# Side-chain replacements in a nanobody against an Xre/MbcA/ParS-like antitoxin domain

A helical tryptophan, with a glutamate beside it and another a turn away, marks the site considered here on the antitoxin Xre/MbcA/ParS-like toxin-binding domain-containing protein. The binder is a nanobody (VHH) of 119 residues. All structures and outcomes come from computation, not from laboratory measurement.

Target sequence: MLLQPIETTPSASQTPVITEEEAGALARTTVNLFRAWNLSDAEACILLGGLSARTWARWKEGQIGRIDRDLRMRMAHLMGIHKGLRYLFKDPARGYAWIRKPNDAFAGQSALDLMLRGEMADLSAMREWLDAERGAW

Starting nanobody: QVQLQESGGGLVQAGGSLRLSCAASGYPVGQLRMMWYRQAPGKEREFVAAIKTLQPNEYADSVKGRFTISRDNAKNTVYLQMNSLKPEDTAVYYCAARPRFSSTSPIYWGQGTQVTVSS

Here is the predicted structure of the unmutated complex.
């Protein structure tokens, strides 16, 4: 029997609505994640779909405003990536270091280099790559 | 488009060894999730082994300790070293691949190579 991976792309009709409070919590978690990844402000803004530097500075101070659908989806992918790394690396510091490490699987680029291309698809692809490593197939 | 060609199958006595090769073209093997499957007559295709990048390679329980999967990126080829072969290992062996960056891509299969283990 062919073992196919489960489709990871959510159905638009089944995407849950999250509250402003839940979106705010996701944003605060993302700030902490990016701190653990030691991202520059420029890198953080790119991963968040071109979030303005002013808005990002306010997030770092705990001032979270309205969060649109694109931004919520990006953060969901980033959390999925984080969870994948935490599964694959027993020592969290090794996972954080790995995202900047050039490797042959990415033709000499790092995972971060690929994510810094800045598209939603780049984040979802990295999430899927990590899922494949976990034996999700 | 990924194309896979298996080779190295044949007839061997129980206790013997064979090495299967799966040559890939159209895509770097380092960016493919690569696996071996097998199908015995009258049975469903079953998992045998998978290459992993960040974890140890994966094997079906029935072949652990006897089979070893490996990859040669320079030759764009994945291998299955089969030792201590048993009659129940008789099957058509298939190489399977999927691009690692897309869960929506189909799984690509080779034509298969016959392995027959005589008692």
């Amino acid at each position: 029997m062919l073992l196919q991976p489960i489709e990871t792309t959510p159905s638009a009709s089944q995407t849950p609505v999250i509250t402003e409070e839940e979106a705010g919590a996701l944003a605060r978690t993302t700030v902490n994640l990016f701190r653990a990844w030691n991202l520059s402000d420029a890198e953080a803004c790119i991963l968040l779909g071109g979030l303005s530097a002013r808005t990002w500075a306010r997030w770092k101070e705990g001032q979270i405003g309205r969060i649109d659908r694109d931004l919520r989806m990006r953060m969901a992918h980033l959390m999925g990536i984080h969870k994948g790394l935490r599964y694959l690396f027993k020592d969290p510091a090794r996972g954080y270091a790995w995202i900047r490490k050039p490797n042959d699987a990415f033709a000499g680029q790092s995972a971060l280099d690929l994510m810094l291309r800045g598209e939603m698809a780049d984040l979802s692809a990295m999430r899927e790559w990590l899922d494949a490593e976990r034996g999700a197939w | 488009q990924v194309q896979l060609q298996e080779s190295g199958g044949g007839l061997v006595q129980a206790g013997g060894s064979l090495r299967l090769s799966c040559a890939a073209s159209g895509y770097p093997v380092g960016q493919l999730r690569m696996m071996w499957y097998r199908q015995a007559p009258g049975k469903e295709r079953e998992f045998v082994a998978a290459i992993k990048t960040l974890q140890p390679n994966e094997y079906a329980d029935s072949v652990k300790g006897r089979f070893t999967i490996s990859r040669d990126n320079a030759k764009n080829t994945v291998y299955l070293q089969m030792n201590s072969l048993k009659p129940e290992d008789t099957a058509v062996y298939y190489c399977a691949a999927r691009p690692r960056f897309s869960s929506t891509s189909p799984i690509y299969w080779g034509q298969g190579t016959q392995v027959t283990v005589s008692s």

Numbering is sequential along each chain, without an antibody scheme. The tryptophan is target Trp129, and the glutamates are Glu128 and Glu133. Each variant is made from the working design, the best so far, and compared with it.

## Met35Ala

Binder Met35, in CDR1, rests against the target's terminal residue, Trp137. With alanine here the ranking is essentially unchanged, and methionine stays. Ala35 still meets Trp137, as does binder Ala96 now, while binder Asn73 gains a hydrogen bond to target Asp104. The long side chain appears dispensable.

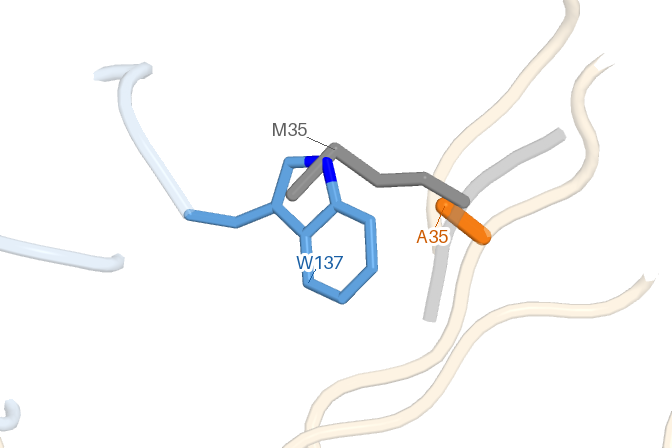
Met35Ala beside target Trp137, with the old side chain gray, the new one orange and the target blue. Here and below, any dashes link polar atoms that lie close in one sampled model; the text goes by what most predictions agree on, which may be fewer bonds.

## Ser103Tyr

In CDR3, binder Ser103 lies against target Glu128. The tyrosine variant ranks about level with the working design and is not kept. Its ring contacts target Ser124 instead, apparently an even trade.

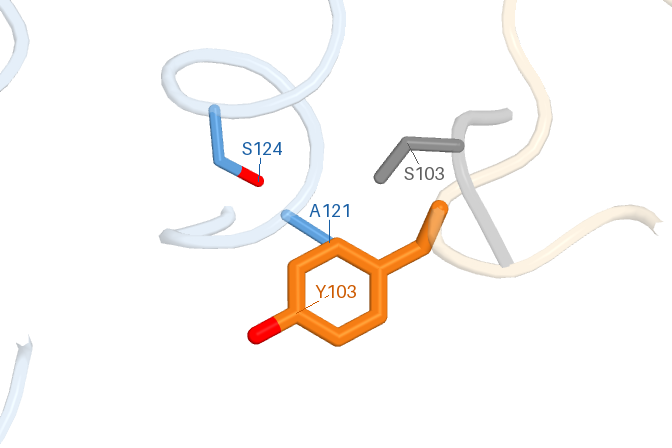
Ser103Tyr near target Ala121 and Ser124, with the old binder superimposed on the new pose.

## Lys52His + Phe101Leu

Binder Lys52, in CDR2, hydrogen-bonds to the backbone of target Ala132, and binder Phe101, in CDR3, sits among target Phe106, Leu114, Ala125 and Trp129. Replacing both is predicted to weaken binding. The variant cannot be placed reliably on the target. Histidine has less reach than lysine and leucine less surface than phenylalanine, so either could contribute.

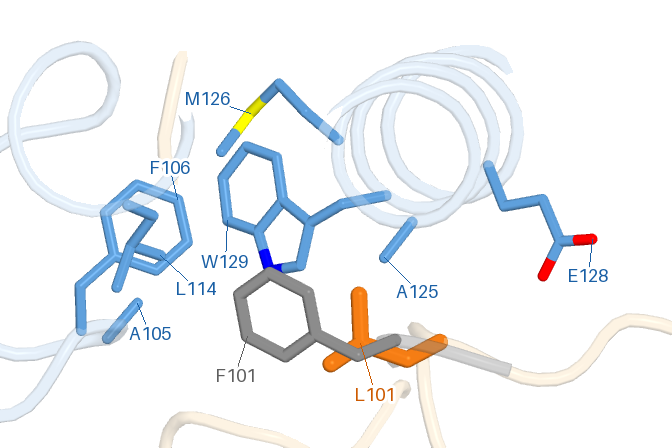
Phe101Leu among target residues including Phe106, Leu114, Ala125 and Trp129.

## Lys52Gln

This variant changes only binder Lys52, the partner of the target's Ala132 backbone. It scores below the working design, and its binding geometry is uncertain. Glutamine can donate hydrogen bonds but is shorter and uncharged, suggesting that the carbonyls at this helix end prefer a long, positive side chain.

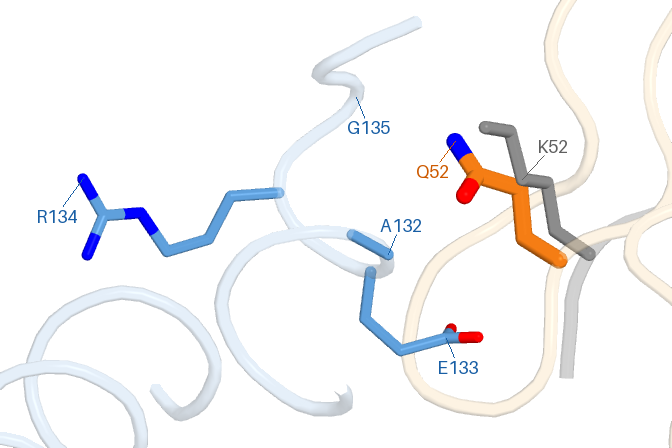
Lys52Gln beside target Ala132, Glu133, Arg134 and Gly135.

## Leu54Met

Binder Leu54, in CDR2, nestles against target Phe89, Trp98, Trp129 and Glu133, and its backbone hydrogen-bonds to Glu133. Methionine is disfavored by the calculation. No dependable contacts emerge, but since both residues are hydrophobic, this aromatic pocket probably prefers leucine's compact, branched shape.

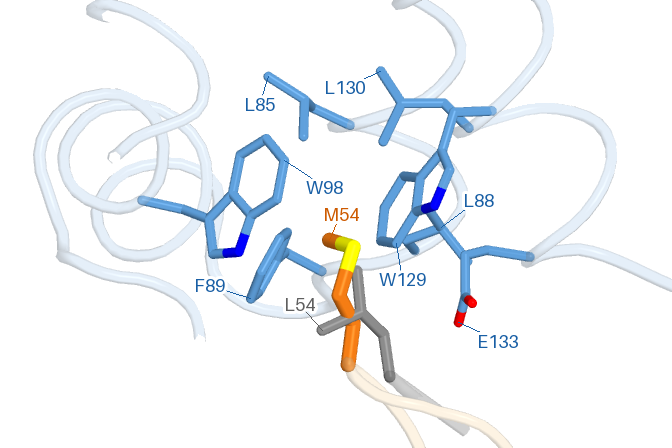
Leu54Met with target residues including Phe89, Trp98, Trp129 and Glu133.

## Arg33Tyr + Gln55Lys

Binder Arg33, in CDR1, contacts target Ala132 and Trp137, while binder Gln55, in CDR2, touches target Leu88. The double replacement ranks worse. Its placement is too uncertain to show why. A rigid ring might fit poorly where arginine lies, or a charge might be unwelcome beside the leucine.

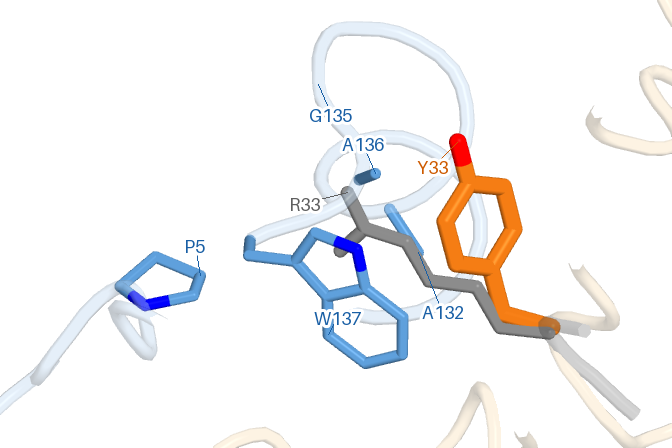
Arg33Tyr near target residues including Ala132, Gly135 and Trp137.

## Leu54Arg + Arg98Lys

Binder Leu54 occupies the aromatic pocket, and binder Arg98, in CDR3, leans on target Trp137. Together these replacements are predicted to impair binding, and no trustworthy arrangement results. Burying a charge in the pocket is a plausible cost, given that even methionine fares poorly, though the lysine's share is unknown.

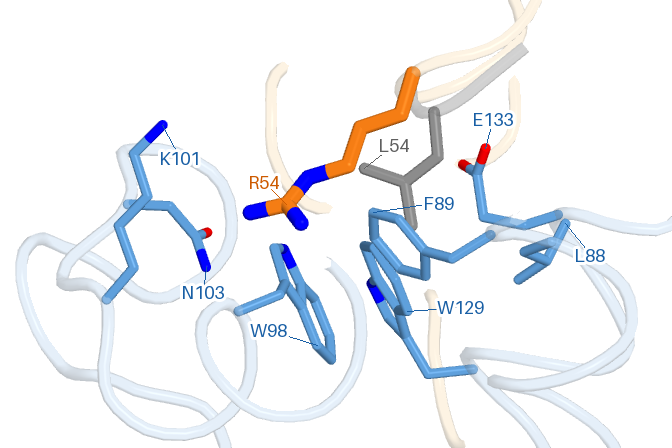
Leu54Arg superimposed on the earlier pose, near target Phe89, Trp98, Trp129 and Glu133.

## Thr53Asn + Gln55Tyr

In CDR2, binder Thr53 touches target Trp129 and hydrogen-bonds to Glu133 through both backbone and side chain. Binder Gln55 lies on target Leu88. The variant scores below the working design, which is still the starting sequence. Its contacts remain unresolved. Asparagine may be too polar for Trp129, or tyrosine too bulky beside Leu88.

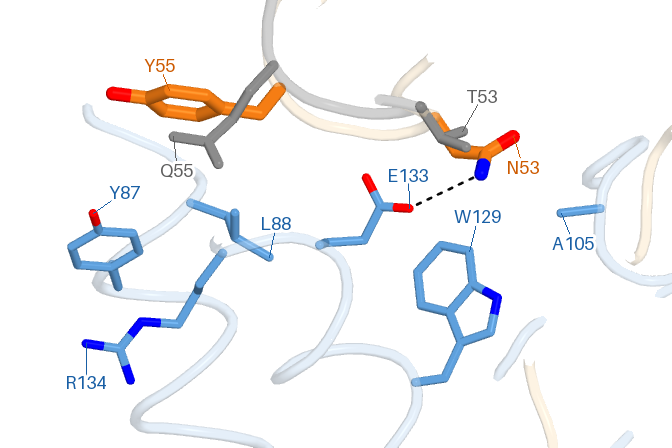
Thr53Asn + Gln55Tyr with target residues including Leu88, Trp129 and Glu133.

## Arg100Pro

Binder Arg100, in CDR3, lies against target Trp129 and forms a salt bridge with Glu133. The proline variant ranks far better and becomes the working design. Proline only grazes Trp129 and makes no salt bridge. Packing of binder Arg98 on target Trp137 and of binder Ser103 on target Glu128 also disappears, so the contacts do not explain the gain. Proline may restrict the loop to a shape that suits the site.

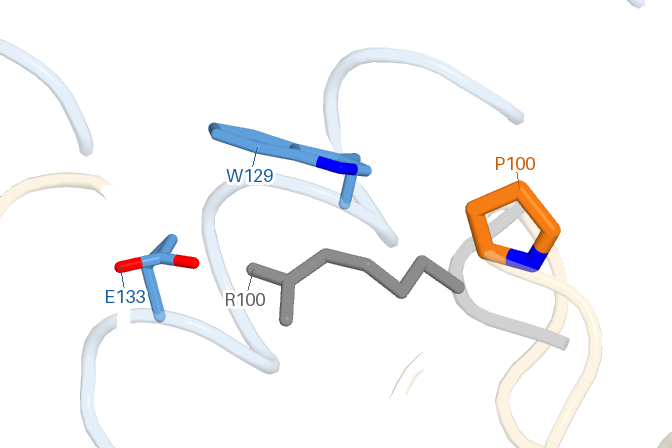
Arg100Pro beside target Trp129 and Glu133.

## Gly30Ala + Thr53Tyr

Binder Gly30, in CDR1, just brushes target Asp104 and Ala105, while binder Thr53 engages target Trp129 and Glu133. This pair is predicted to strengthen binding, and both replacements are carried forward. Ala30 settles against Asp104. Tyr53 gives up the side-chain hydrogen bond to Glu133, keeps the backbone one, and spans Ala105 and Trp129. Binder Gln31 leaves target Ala107. Closer packing on this target loop may explain the gain, but neither replacement can be credited alone.

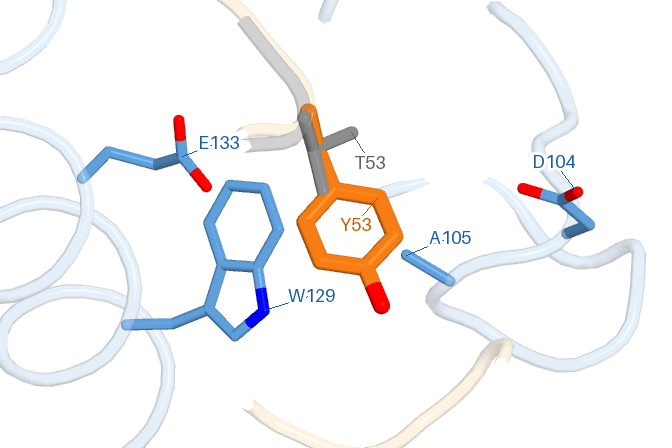
Thr53Tyr with target Asp104, Ala105, Trp129 and Glu133.

## Tyr53Val + Gln55Ile

Binder Tyr53 covers target Ala105 and Trp129, and binder Gln55 meets target Leu88. The calculation shows no clear preference, so the working design stands. Val53 loses Ala105 but retains Trp129 and the backbone bond to target Glu133, Ile55 still touches Leu88, and binder Arg33 stops packing against Glu133. The tyrosine ring seems inessential, unless isoleucine compensates for its loss.

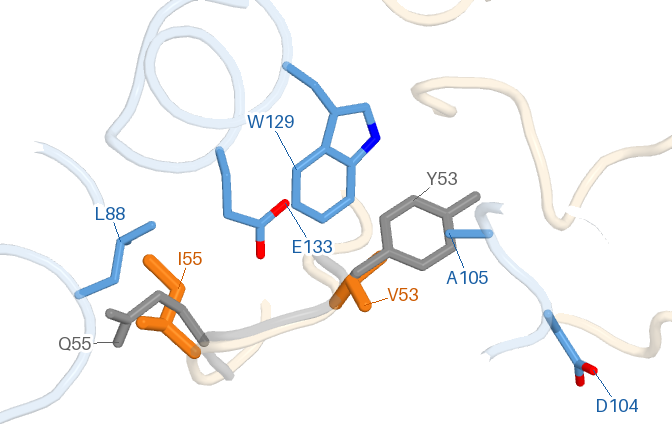
Tyr53Val + Gln55Ile near target Leu88, Ala105, Trp129 and Glu133.

## Arg33Leu

In the working design, binder Arg33 now touches target Trp129, Ala132, Glu133 and Trp137, with a hydrogen bond to the Trp129 backbone and a salt bridge to Glu133. Leucine is predicted to weaken binding, and arginine is retained. Leu33 finds no consistent partner, and binder Lys52 loses its hydrogen bond to the Glu133 backbone. Leucine probably lacks the reach and polarity for this surface.

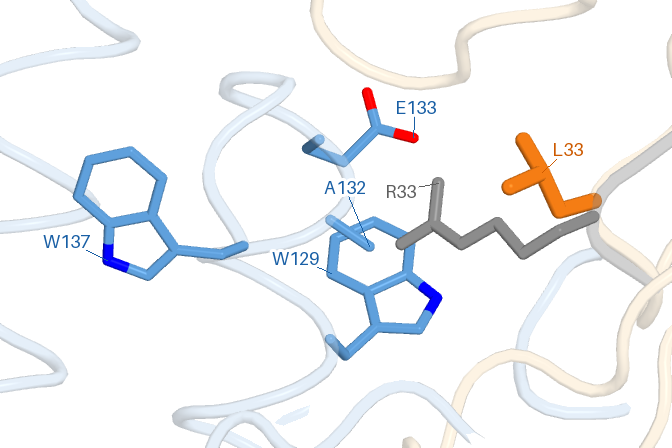
Arg33Leu with target Trp129, Ala132, Glu133 and Trp137.

## Ala30Ser + Met35Ala

Binder Ala30 and Met35 contact target Asp104 and Trp137, respectively. The variant scores about the same as the working design and is set aside. Both new residues keep those partners. Binder Ala96 and Ile107 gain contact with Trp137, and binder Gln55 bonds to the target's Glu133 backbone. Binder Arg33 loses its hold on target Trp129 and its packing on Glu133, so gains and losses may cancel.

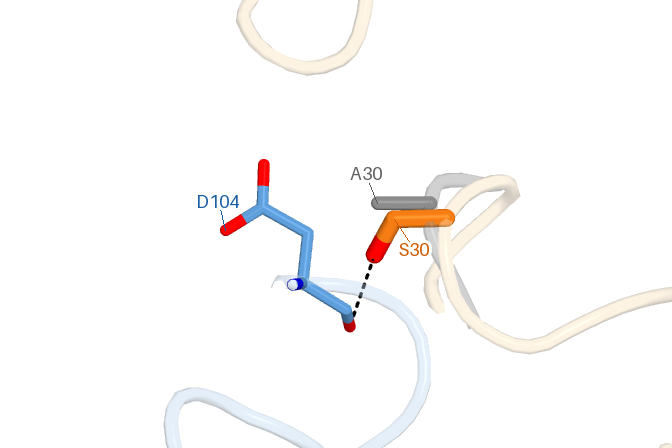
Ala30Ser beside target Asp104.

## Pro99Asn + Ser103Arg

In CDR3, binder Pro99 has no stable target contact, and the backbone of binder Ser103 hydrogen-bonds to target Glu128. The pair is favored by the calculation and enters the working design. Arg103 forms salt bridges with target Glu128 and Asp131 and lies against Glu128 and Trp137, whereas Asn99 scarcely reaches Trp137. Binder Gln31 and Pro100 gain packing on target Ala107 and Trp129, respectively, while binder Arg33 loses Trp129 and its packing on target Glu133. Charge pairing is the likeliest explanation, although removing a proline may also help the loop adjust.

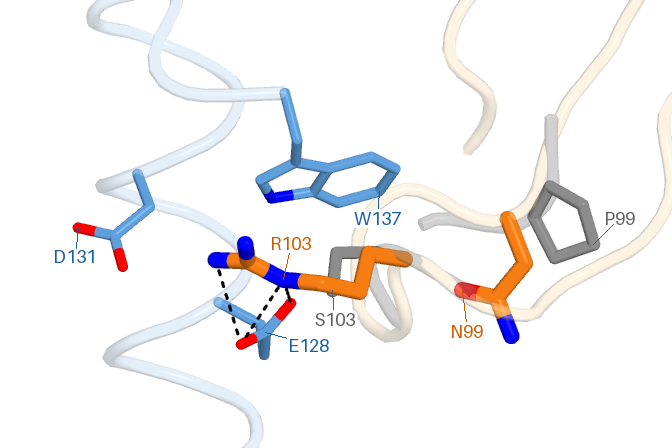
Pro99Asn + Ser103Arg with target Glu128, Asp131 and Trp137.

## Tyr53Leu + Phe101Pro

Binder Tyr53 rests on target Ala105 and Trp129, and binder Phe101 fills the patch formed by target Phe106, Leu114, Ala125 and Trp129. This combination ranks worse and is dropped. Both new side chains pack only against Trp129. Binder Pro100 leaves that tryptophan, binder Arg103 shifts from target Glu128 toward Asp131, and binder Met35 picks up target Trp137. Since valine is tolerated at binder position 53 in another pair, vacating the hydrophobic patch is the more probable cause.

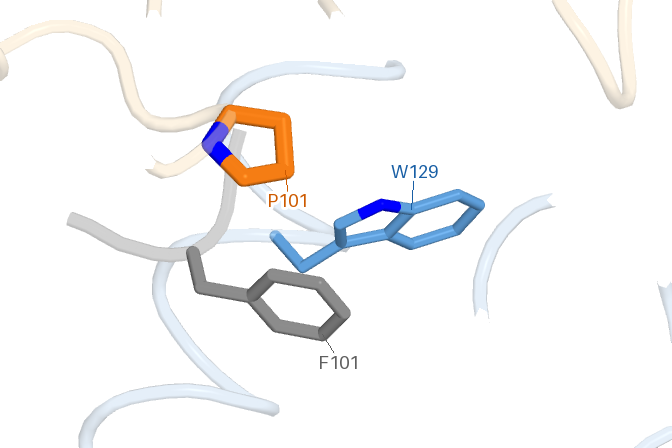
Phe101Pro beside target Trp129, with the old binder superimposed on the new pose.

## Tyr53Lys + Pro100Asp

Binder Tyr53 and Pro100 both touch target Trp129, and the tyrosine also reaches target Ala105. The replacements are predicted to impair binding, and neither is kept. Lys53 loses Ala105, while Asp100 contacts and hydrogen-bonds to Trp129. Binder Arg33 gains a salt bridge to target Glu133, but binder Arg103 loses its bridges to target Glu128 and Asp131. Aspartate may loosen the loop or repel the acidic helix, though its effect cannot be separated from the lysine's.

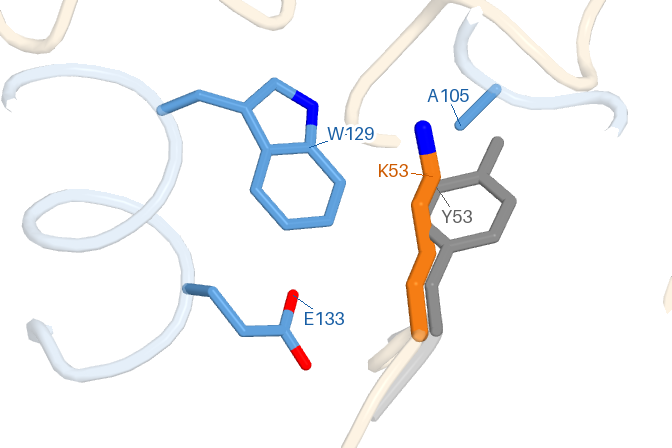
Tyr53Lys with target Ala105, Trp129 and Glu133.

## Gly30Ala + Thr53Tyr + Pro99Asn + Arg100Pro + Ser103Arg

The best design carries these five replacements. It ranks far better than the start, and its interface is predicted with confidence.

Final nanobody: QVQLQESGGGLVQAGGSLRLSCAASGYPVAQLRMMWYRQAPGKEREFVAAIKYLQPNEYADSVKGRFTISRDNAKNTVYLQMNSLKPEDTAVYYCAARNPFSRTSPIYWGQGTQVTVSS

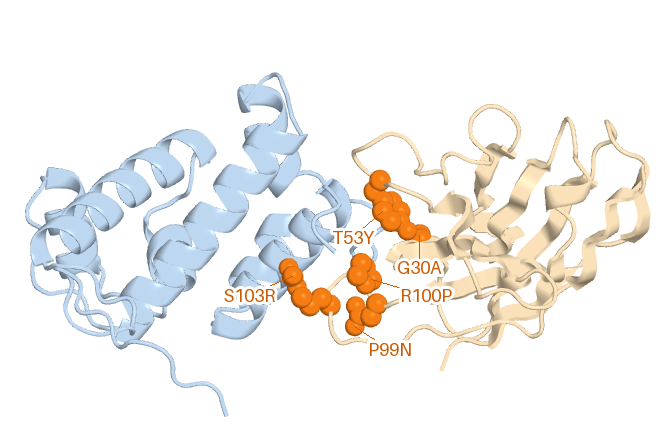
The final complex, with the target pale blue, the binder pale orange and side chains that differ from the start as orange spheres.

## What the target wants from a binder

The predictions favor hydrophobic packing around target Trp129, supplied by CDR2 and CDR3. They prefer leucine at binder position 54, against target Phe89 and Trp98, and probably phenylalanine at binder position 101, against target Phe106, Leu114 and Ala125. At binder position 53, tyrosine or valine can cover Trp129 while the backbone bonds to target Glu133, although both are seen only in paired replacements.

Along the acidic helix, the calculation favors long, positive binder side chains: Lys52 at the helix end, Arg103 (introduced with Asn99) beside target Glu128 and Asp131, and arginine over leucine at position 33, despite its shifting contacts. A salt bridge is not always the best choice, however, since proline far outranks arginine at binder position 100.

Binder positions 30 and 35 look permissive, accepting alanine or serine at the first and methionine or alanine at the second. The predictions argue against putting methionine or a charge in place of binder Leu54 and against shortening Lys52. Less certainly, they disfavor shrinking Phe101 or placing an acid at binder position 100.